# Mutating a nanobody against an ABM domain-containing protein

The nanobody covered a largely helical surface of its target, an ABM domain-containing protein from Agromyces sp. Soil535. Nonpolar and aromatic side chains lay among acidic ones there, with loops and strands alongside. All structures and outcomes described here were computed, and none was confirmed by experiment.

Target sequence: MGVVMTQPFILVASYPVKPNKLDEIQDRCQSIAALVESNEPQLLAFHFYFDEAGGRLGVIQVHPDAASMERHMEVIAEHLATAWDWLDDEGGEQHWFGTPPDVLTHYAVEHGETVDAFAAHVAGFTRSQASLVG

Starting nanobody: QVQLQESGGGLVQPGGSLRLSCSASGSIFIFNDMGWYRQALGKQRELVANIRIDGKTYYIDSVKGRFTISRDNAKNMVYLQMNSLKPEDTAVYFCNAIIKLGKGTLLVPMYWGQGTQVTVSS

Predicted starting complex, target first:
């Protein structure tokens, strides 16, 4: 049975895209999504959205647990090295649903950073698929 | 690609000492944080000690006064000196390293070693 045993951990984030880099959004997001898809088979959902009016890139990630987010951070390290070439880190917003990984929580406390976390799950569900006929 | 490798684990009697080492290879960065976590059989992983690039340290209460974390930035090494070991310290010890690649975000790359076993028994 492939039932999820823990509540999902969800990250919703957005970042301004630098005005001179708008033409690069599609290629950069496709590259990141491909890397994540191939290296993170446990990840339940990963999508980029673009707010054209506001010039902001949004990302939503649905993880089965906090350990999946730790794996994700390791997988994307190379992309984070160049992320601020086209995204504005200072204008970033992040919303965390679920208890963040303990390592991230410890880092935030030690560095005086705030994690906007909705840690207490109240209700919900995640559908799972046992197999697909393609 | 960054690889973390721990060494120095082993079997020791209560009251004994061990020194854990962790080397980071494949990185051109000096990490913002390096630290040690441990996971006992059937338990959740827990932080043991952390050290920042500026040398500031943190320890959980159960190890304060017994364990000392240190780092050598030039060699990309972090160490954990463990004295007065107790059976409760038995666990796999994992090296952790974190690099901040920007400002104003908590989505930071982090790396884990494979772990080294520490067993404290008479």
């Amino acid at each position: 049975m492939g039932v999820v045993m823990t509540q999902p951990f969800i990250l919703v984030a957005s970042y301004p895209v630098k005005p001179n880099k708008l033409d690069e959004i599609q290629d950069r997001c496709q590259s990141i999504a491909a890397l994540v898809e191939s290296n993170e088979p446990q990840l339940l959902a990963f999508h980029f959205y673009f707010d054209e009016a506001g010039g902001r890139l949004g990302v939503i990630q649905v993880h089965p647990d906090a350990a999946s987010m730790e794996r994700h951070m390791e997988v994307i390290a190379e992309h984070l090295a160049t992320a601020w070439d086209w995204l504005d880190d200072e204008g970033g917003e992040q919303h965390w649903f679920g208890t963040p990984p303990d390592v991230l929580t410890h880092y935030a406390v030690e560095h005086g950073e705030t994690v906007d976390a909705f840690a207490a799950h109240v209700a919900g569900f995640t559908r799972s698929q046992a197999s697909l006929v393609g | 690609q960054v690889q973390l490798q721990e060494s120095g684990g082993g079997l020791v009697q209560p009251g004994g000492s061990l020194r854990l080492s962790c080397s980071a290879s494949g990185s051109i960065f000096i990490f913002n944080d390096m630290g040690w976590y441990r996971q006992a059989l059937g338990k959740q992983r827990e932080l043991v000690a952390n050290i920042r690039i500026d040398g500031k340290t943190y320890y959980i209460d159960s190890v304060k006064g017994r364990f000392t974390i240190s780092r050598d930035n030039a060699k990309n090494m972090v160490y954990l000196q463990m004295n007065s070991l107790k059976p409760e310290d038995t666990a796999v010890y994992f090296c952790n390293a974190i690099i901040k690649l920007g400002k104003g975000t908590l989505l930071v790359p982090m790396y884990w070693g494979q772990g080294t076993q520490v067993t404290v028994s008479s």

Numbering runs sequentially along each chain, without an antibody scheme. At the start, the binder's third complementarity-determining region (CDR3) lay across target M73, L80, W84 and Y107, while its framework R45 formed salt bridges with target E70 and D102. Every mutation was made in the binder, on the running best.

## Trial 1: R to Q at position 52, G to L at position 102

With these mutations made, the nanobody was predicted to bind far worse. In CDR2, Q52 still touched target H111 but lacked arginine's hydrogen bond to the target E110 backbone. In CDR3, L102 rested on target W84, which glycine had only grazed. Binder R45 also lost its salt bridge to target D102. The mutations' effects could not be separated, and both were dropped.

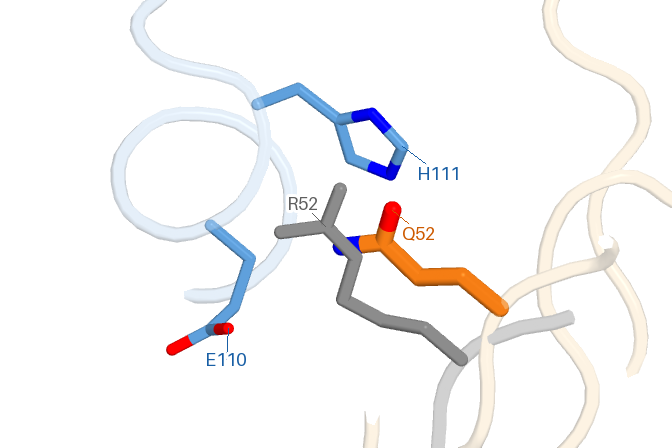
R to Q at position 52 beside target E110 and H111, with the old side chain gray, the new one orange and target residues blue. Only one of the repeated predictions is pictured each time, with dashes for its possible hydrogen bonds; the description keeps to bonds found in a majority of the models.

## Trial 2: L to A at position 107

This mutation appeared to impair predicted binding. Binder L107 had nestled against target M73, I76 and L80, whereas alanine held no lasting contact. A methyl group was probably too short to reach that nonpolar patch, and leucine stayed.

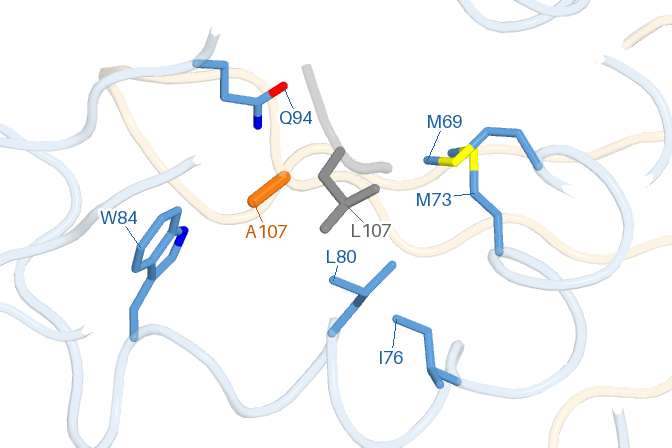
L to A at position 107 near target M73, I76 and L80.

## Trial 3: G to L at position 102, V to L at position 108

Relative to the running best, this pair seemed to disfavor modelled complex formation. Binder L102 met target W84 and D89, and L108 traded valine's faint contact with target M73 and L80 for target L104 and Y107. However, the salt bridge from binder R45 to target D102 disappeared, and binder L106 left target A108. Those losses may have outweighed the new packing, and the starting design stood.

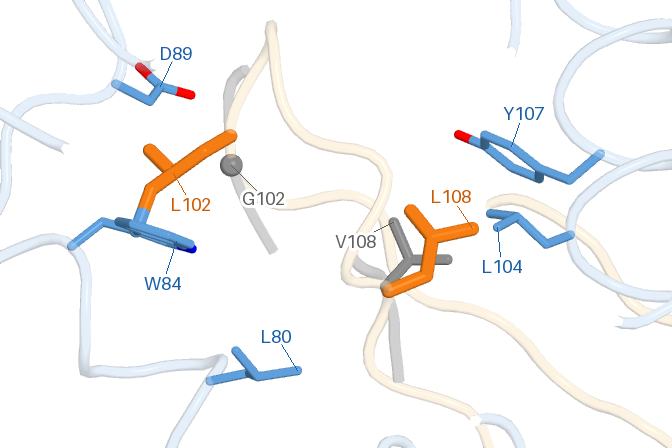
G to L at position 102 and V to L at position 108, with target W84, D89, L104 and Y107.

## Trial 4: R to Q at position 52, L to T at position 106

With these mutations, the modelled complex seemed more tightly bound. Binder T106 kept leucine's contacts with target A108, E113 and V115, exchanged target Y107 for W96, and hydrogen-bonded to target Q94. Threonine offers both a methyl and a hydroxyl, which may have suited this partly polar site. Binder Q52 only brushed the target, but binder K56 gained a salt bridge to target E110. Both mutations entered the running best.

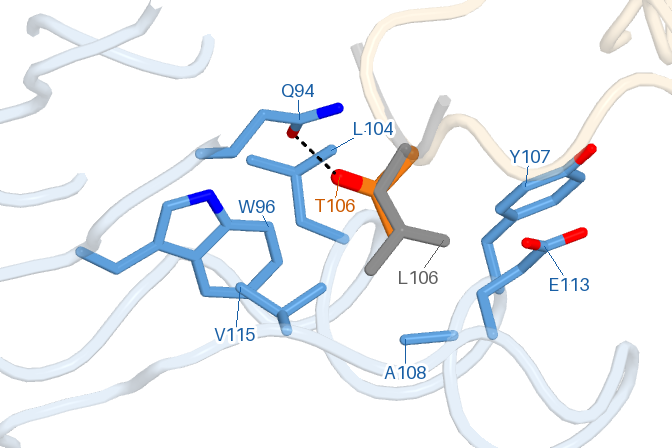
L to T at position 106 among target Q94, W96, A108, E113 and V115.

## Trial 5: L to M at position 101, T to D at position 106

Carrying this pair, the predicted complex appeared far less stable than the running best. Binder M101 made a backbone hydrogen bond to target W84, where leucine had sat loosely. Binder D106 hydrogen-bonded to target Y15 instead of Q94 and gave up target A108, E113 and V115. A carboxylate may have been costly among nonpolar and acidic neighbors. Neither mutation was kept.

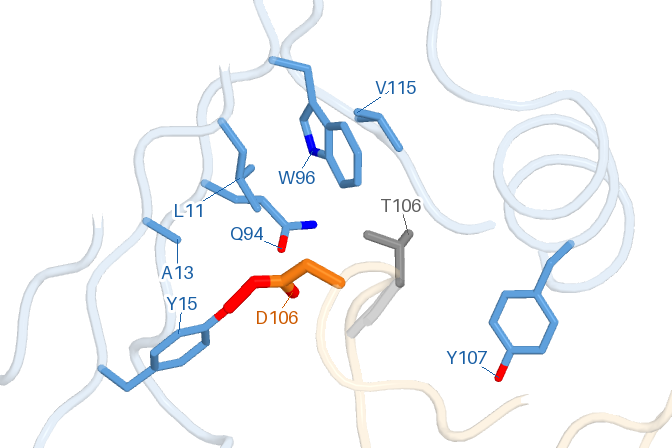
T to D at position 106 near target Y15, Q94, W96 and V115.

## Trial 6: D to E at position 33, M to K at position 110

These mutations came next, and they greatly hurt predicted binding. In CDR1, D33 had hydrogen-bonded to target H111, while binder M110 had lain against target M73, V103 and L104. The variant could not be placed reliably, so its contacts were unknown. A charged lysine in that nonpolar patch was one plausible problem, and the pair was discarded.

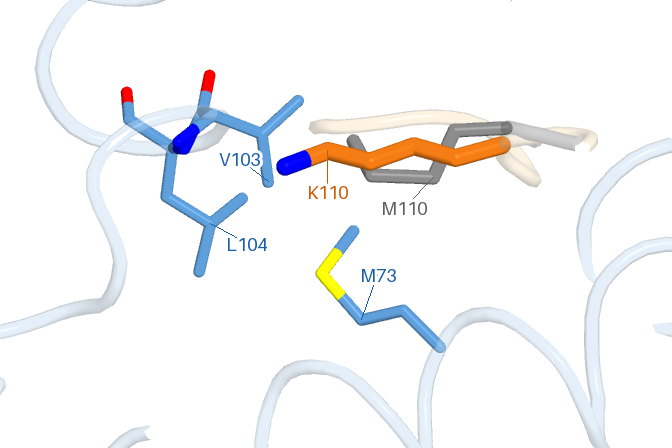
M to K at position 110, laid onto the earlier design's pose beside target M73, V103 and L104.

## Trial 7: Y to F at position 58

With this mutation made, the nanobody was expected to bind worse. Both rings at this CDR2 position leaned on target H106, so the contacts did not explain why removing the hydroxyl mattered. Tyrosine stayed.

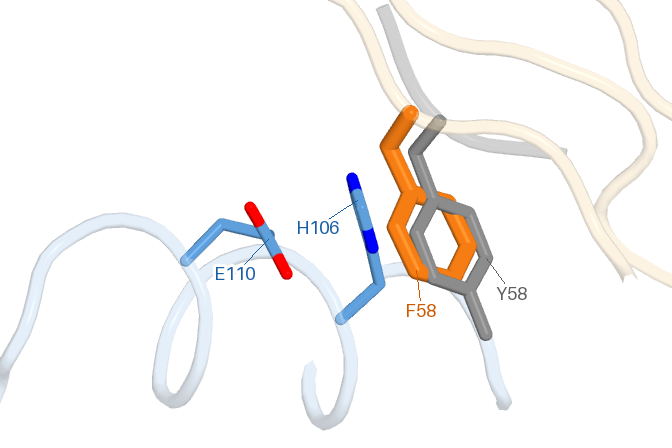
Y to F at position 58 beside target H106 and E110.

## Trial 8: N to Q at position 96, T to L at position 105

This pair appeared to impair predicted binding severely. Binder position 96 only skimmed target V103 either way. Binder T105 had touched target W84 and hydrogen-bonded to target Q94 and, through its backbone, target E113. Leucine instead settled against target W96, A108 and V115, suggesting that the loop had shifted to bury it. Both mutations were dropped.

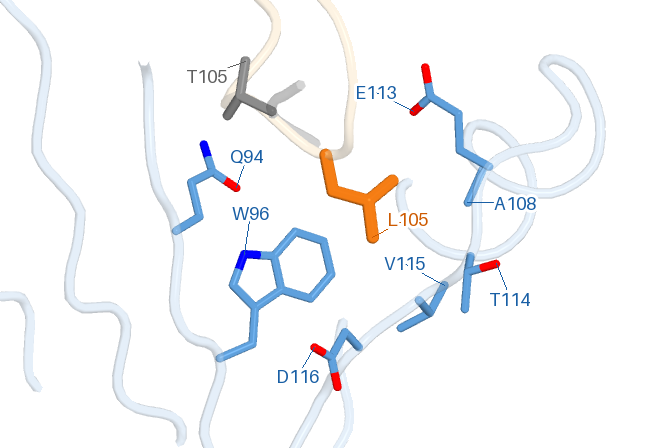
T to L at position 105, with the old binder laid onto the new pose near target Q94, W96, A108 and V115.

## Trial 9: M to L at position 110

Relative to the running best, this mutation seemed to strongly disfavor modelled complex formation. Leucine retained target M73 and V103 but exchanged target L104 for E70. Backbone hydrogen bonds from binder L47 to target D102 and from binder T105 to target E113 vanished. In this design, the branched side chain may have disturbed how the binder sat, and it was not kept.

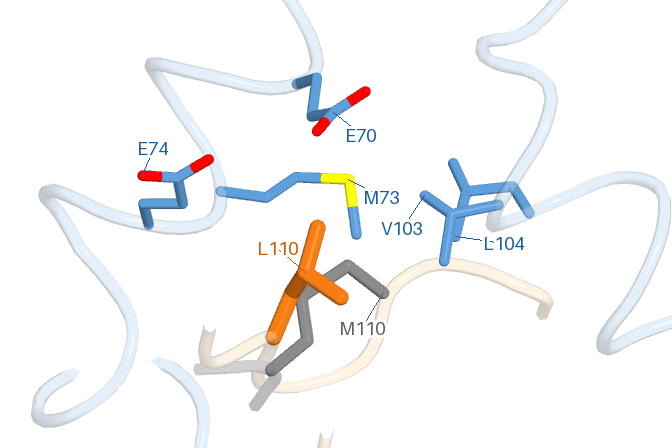
M to L at position 110 among target E70, M73, V103 and L104.

## Trial 10: T to V at position 105

With this mutation, the modelled complex seemed far more loosely bound. Valine is nearly threonine's shape, with a methyl replacing the hydroxyl. It lost the hydrogen bonds to target Q94 and E113, left target W84, and lay against target Y107, A108, E113 and V115. The hydroxyl had probably helped position the loop, and threonine stayed.

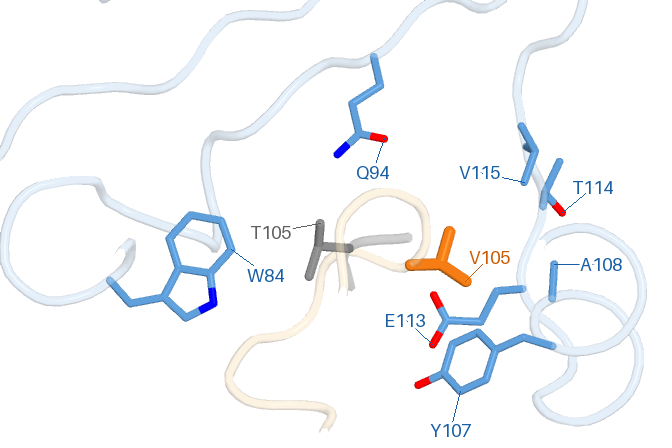
T to V at position 105 with target W84, Q94, Y107 and E113.

## Trial 11: V to L at position 108

Carrying this mutation, the predicted complex appeared less stable than the running best. Leucine added target L104 to valine's contact with target Y107. Meanwhile, binder Y37 and L47 let go of target D102, and binder T105 lost its backbone bond to target E113. The local gain apparently came at a cost elsewhere, and the running best was unchanged.

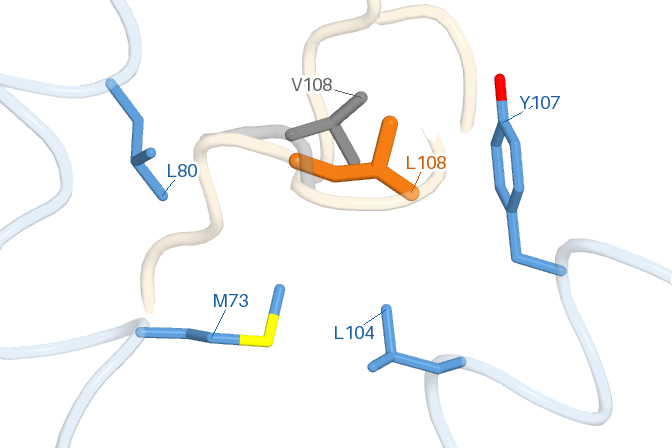
V to L at position 108 near target M73, L104 and Y107.

## Trial 12: T to D at position 105

Next came this mutation, which badly hurt predicted binding. No trustworthy pose emerged to compare with threonine's contacts to target W84, Q94 and E113. Repulsion from the acidic target E113 was a possible cause. Together with the leucine and valine results, this suggested a preference for a small, polar, uncharged side chain, and threonine remained.

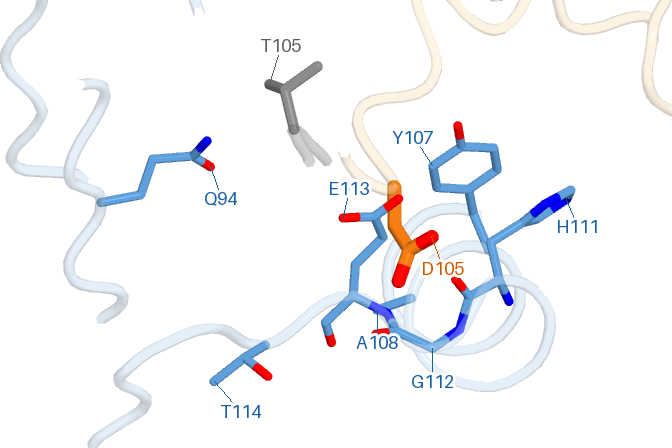
T to D at position 105, laid onto the earlier design's pose near target Q94 and E113.

## Trial 13: D to S at position 33, N to L at position 50

With these mutations made, the nanobody was predicted to bind far worse. Binder S33 lacked aspartate's hydrogen bond to target H111 and only grazed target V103. Binder L50 added target V103 to asparagine's contact with target H106, but binder R45 lost its salt bridge to target E70. Extra nonpolar contact seemingly could not repay the polar losses, and the pair was dropped.

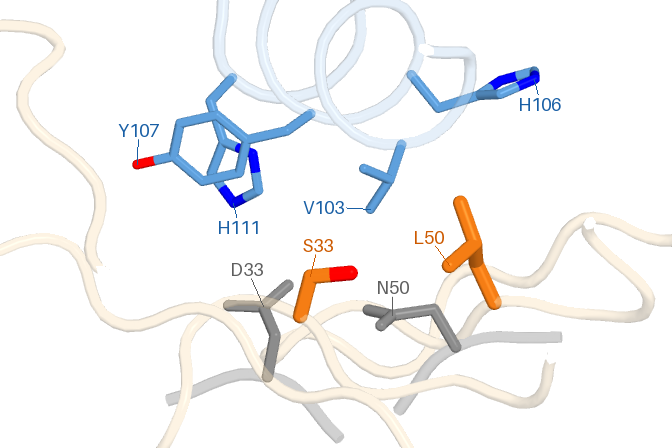
D to S at position 33 and N to L at position 50, with target V103, H106 and H111.

## Trial 14: G to L at position 102, M to L at position 110

This pair appeared to improve predicted binding. Where glycine had made no lasting contact, binder L102 reached target Y15, L87 and D89. Binder L110 touched target E70, M73 and V103 and gained a backbone-to-backbone hydrogen bond with M73, while binder R45 regained target D102.

L110 alone had fared much worse on the same design in trial 9, so L102 made the difference here, perhaps by anchoring the loop. Yet L102 had belonged to losing pairs in trials 1 and 3, so it was no guarantee of a gain. Both mutations were carried forward.

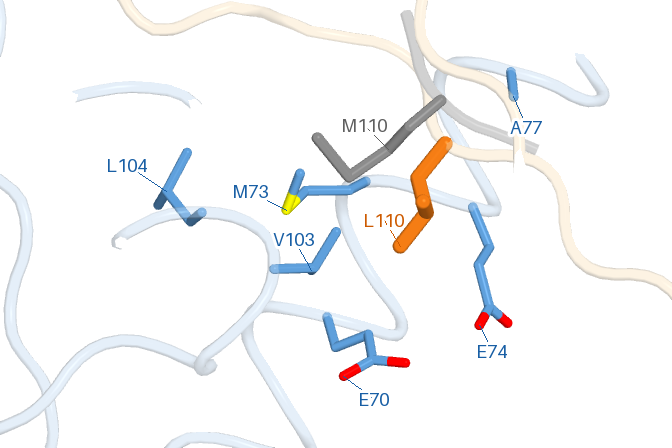
M to L at position 110 with target E70, M73, E74 and V103.

## Trial 15: P to R at position 109, L to I at position 110

Relative to the running best, these mutations seemed to sharply disfavor modelled complex formation. Binder P109 had sat on target I76 and A77, next to the contacts of binder L110. The variant's placement was too uncertain to interpret. A long, charged arginine or isoleucine's branch near the backbone might have fitted poorly against the helix. Neither was kept.

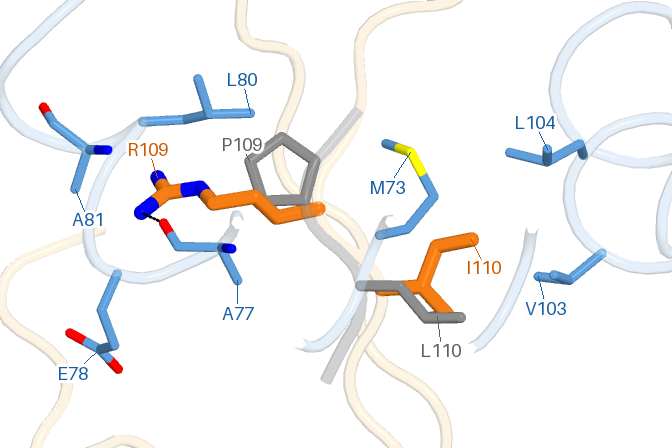
P to R at position 109 and L to I at position 110, laid onto the earlier design's pose near target M73, A77 and V103.

## Trial 16: N to D at position 32, V to L at position 108

With this pair, the modelled complex seemed more tightly bound. Binder D32 brushed target Y107, where asparagine had made no stable contact, and L108 rested on that same ring as valine had. Binder L110 gained target E74, while binder L102 lost target D89. These small shifts did not clearly explain the gain, especially as L108 alone had lost in trial 11. Both mutations joined the running best.

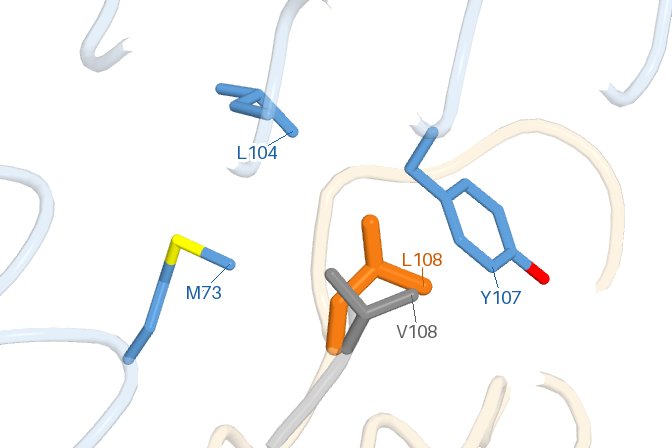
V to L at position 108 beside target M73, L104 and Y107.

## Trial 17: K to N at position 103, T to N at position 106

Carrying these mutations, the predicted complex appeared about as stable as the running best. Binder N103 preserved the backbone bond with target D89 but lost lysine's salt bridge to target E90. Binder N106 left target W96 for L11 and Q94 and hydrogen-bonded to target Y15. Gains and losses may have cancelled, and the pair was not adopted.

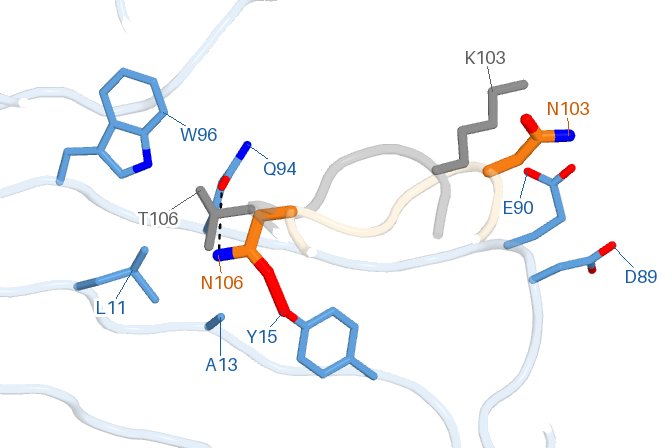
K to N at position 103 and T to N at position 106, with target Y15, D89, E90, Q94 and W96.

## Trial 18: P to A at position 109

This mutation followed, and it helped predicted binding. Alanine touched target I76 and A77 just as proline had. Elsewhere, binder G104 gained a backbone hydrogen bond with target D89, and binder L108 reached target M73. Target E110 lost a hydrogen bond from binder N50 but no longer sat close to the like charge of binder D33. Removing proline's ring may have let the loop settle, and alanine was kept.

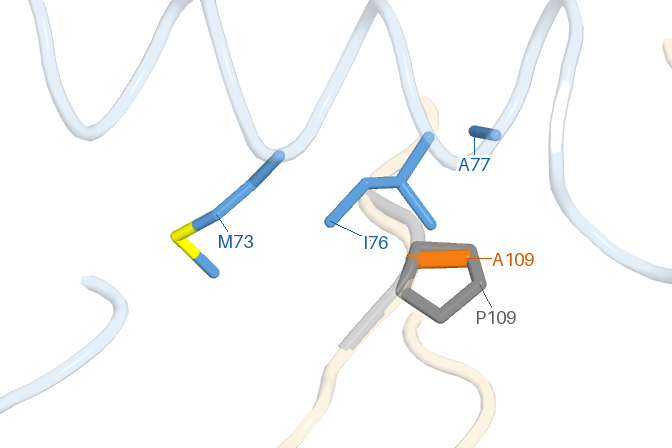
P to A at position 109 beside target M73, I76 and A77.

## The resulting design

Trial 18 gave the overall best, with a confidently modelled interface and far better predicted binding than the start. Its new residues were D32, Q52, L102, T106, L108, A109 and L110.

Final nanobody: QVQLQESGGGLVQPGGSLRLSCSASGSIFIFDDMGWYRQALGKQRELVANIQIDGKTYYIDSVKGRFTISRDNAKNMVYLQMNSLKPEDTAVYFCNAIIKLLKGTTLLALYWGQGTQVTVSS

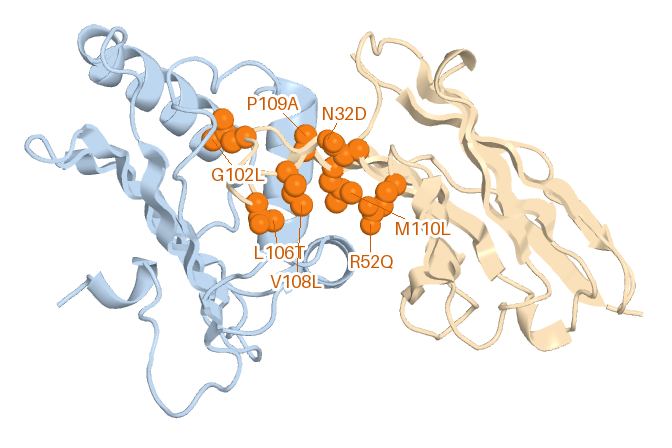
The whole final complex, with the target pale blue, the binder pale orange and side chains that differ from the start as orange spheres.

## What this target wanted from a binder

The predictions favored a CDR3 with uncharged, nonpolar side chains at positions 107 to 110, covering target M73, I76, A77, W84 and Y107. Leucine suited binder position 107, and alanine suited 109. Leucines at 102, 108 and 110 won only in particular combinations, with the first reaching target Y15 and L87. Small, neutral, polar residues were favored in between: threonine at 105, and threonine or perhaps asparagine at 106.

Around that core, the favored design kept binder D33 hydrogen-bonded to target H111, binder R45 paired with target E70 and D102, binder K100 paired with target E113, and tyrosine at binder position 58. The predictions argued against cutting binder L107 back to alanine, removing the hydroxyl of Y58, or making T105 nonpolar or acidic. Charges at binder positions 106, 109 and 110 also looked best avoided, although each was tried only alongside another mutation.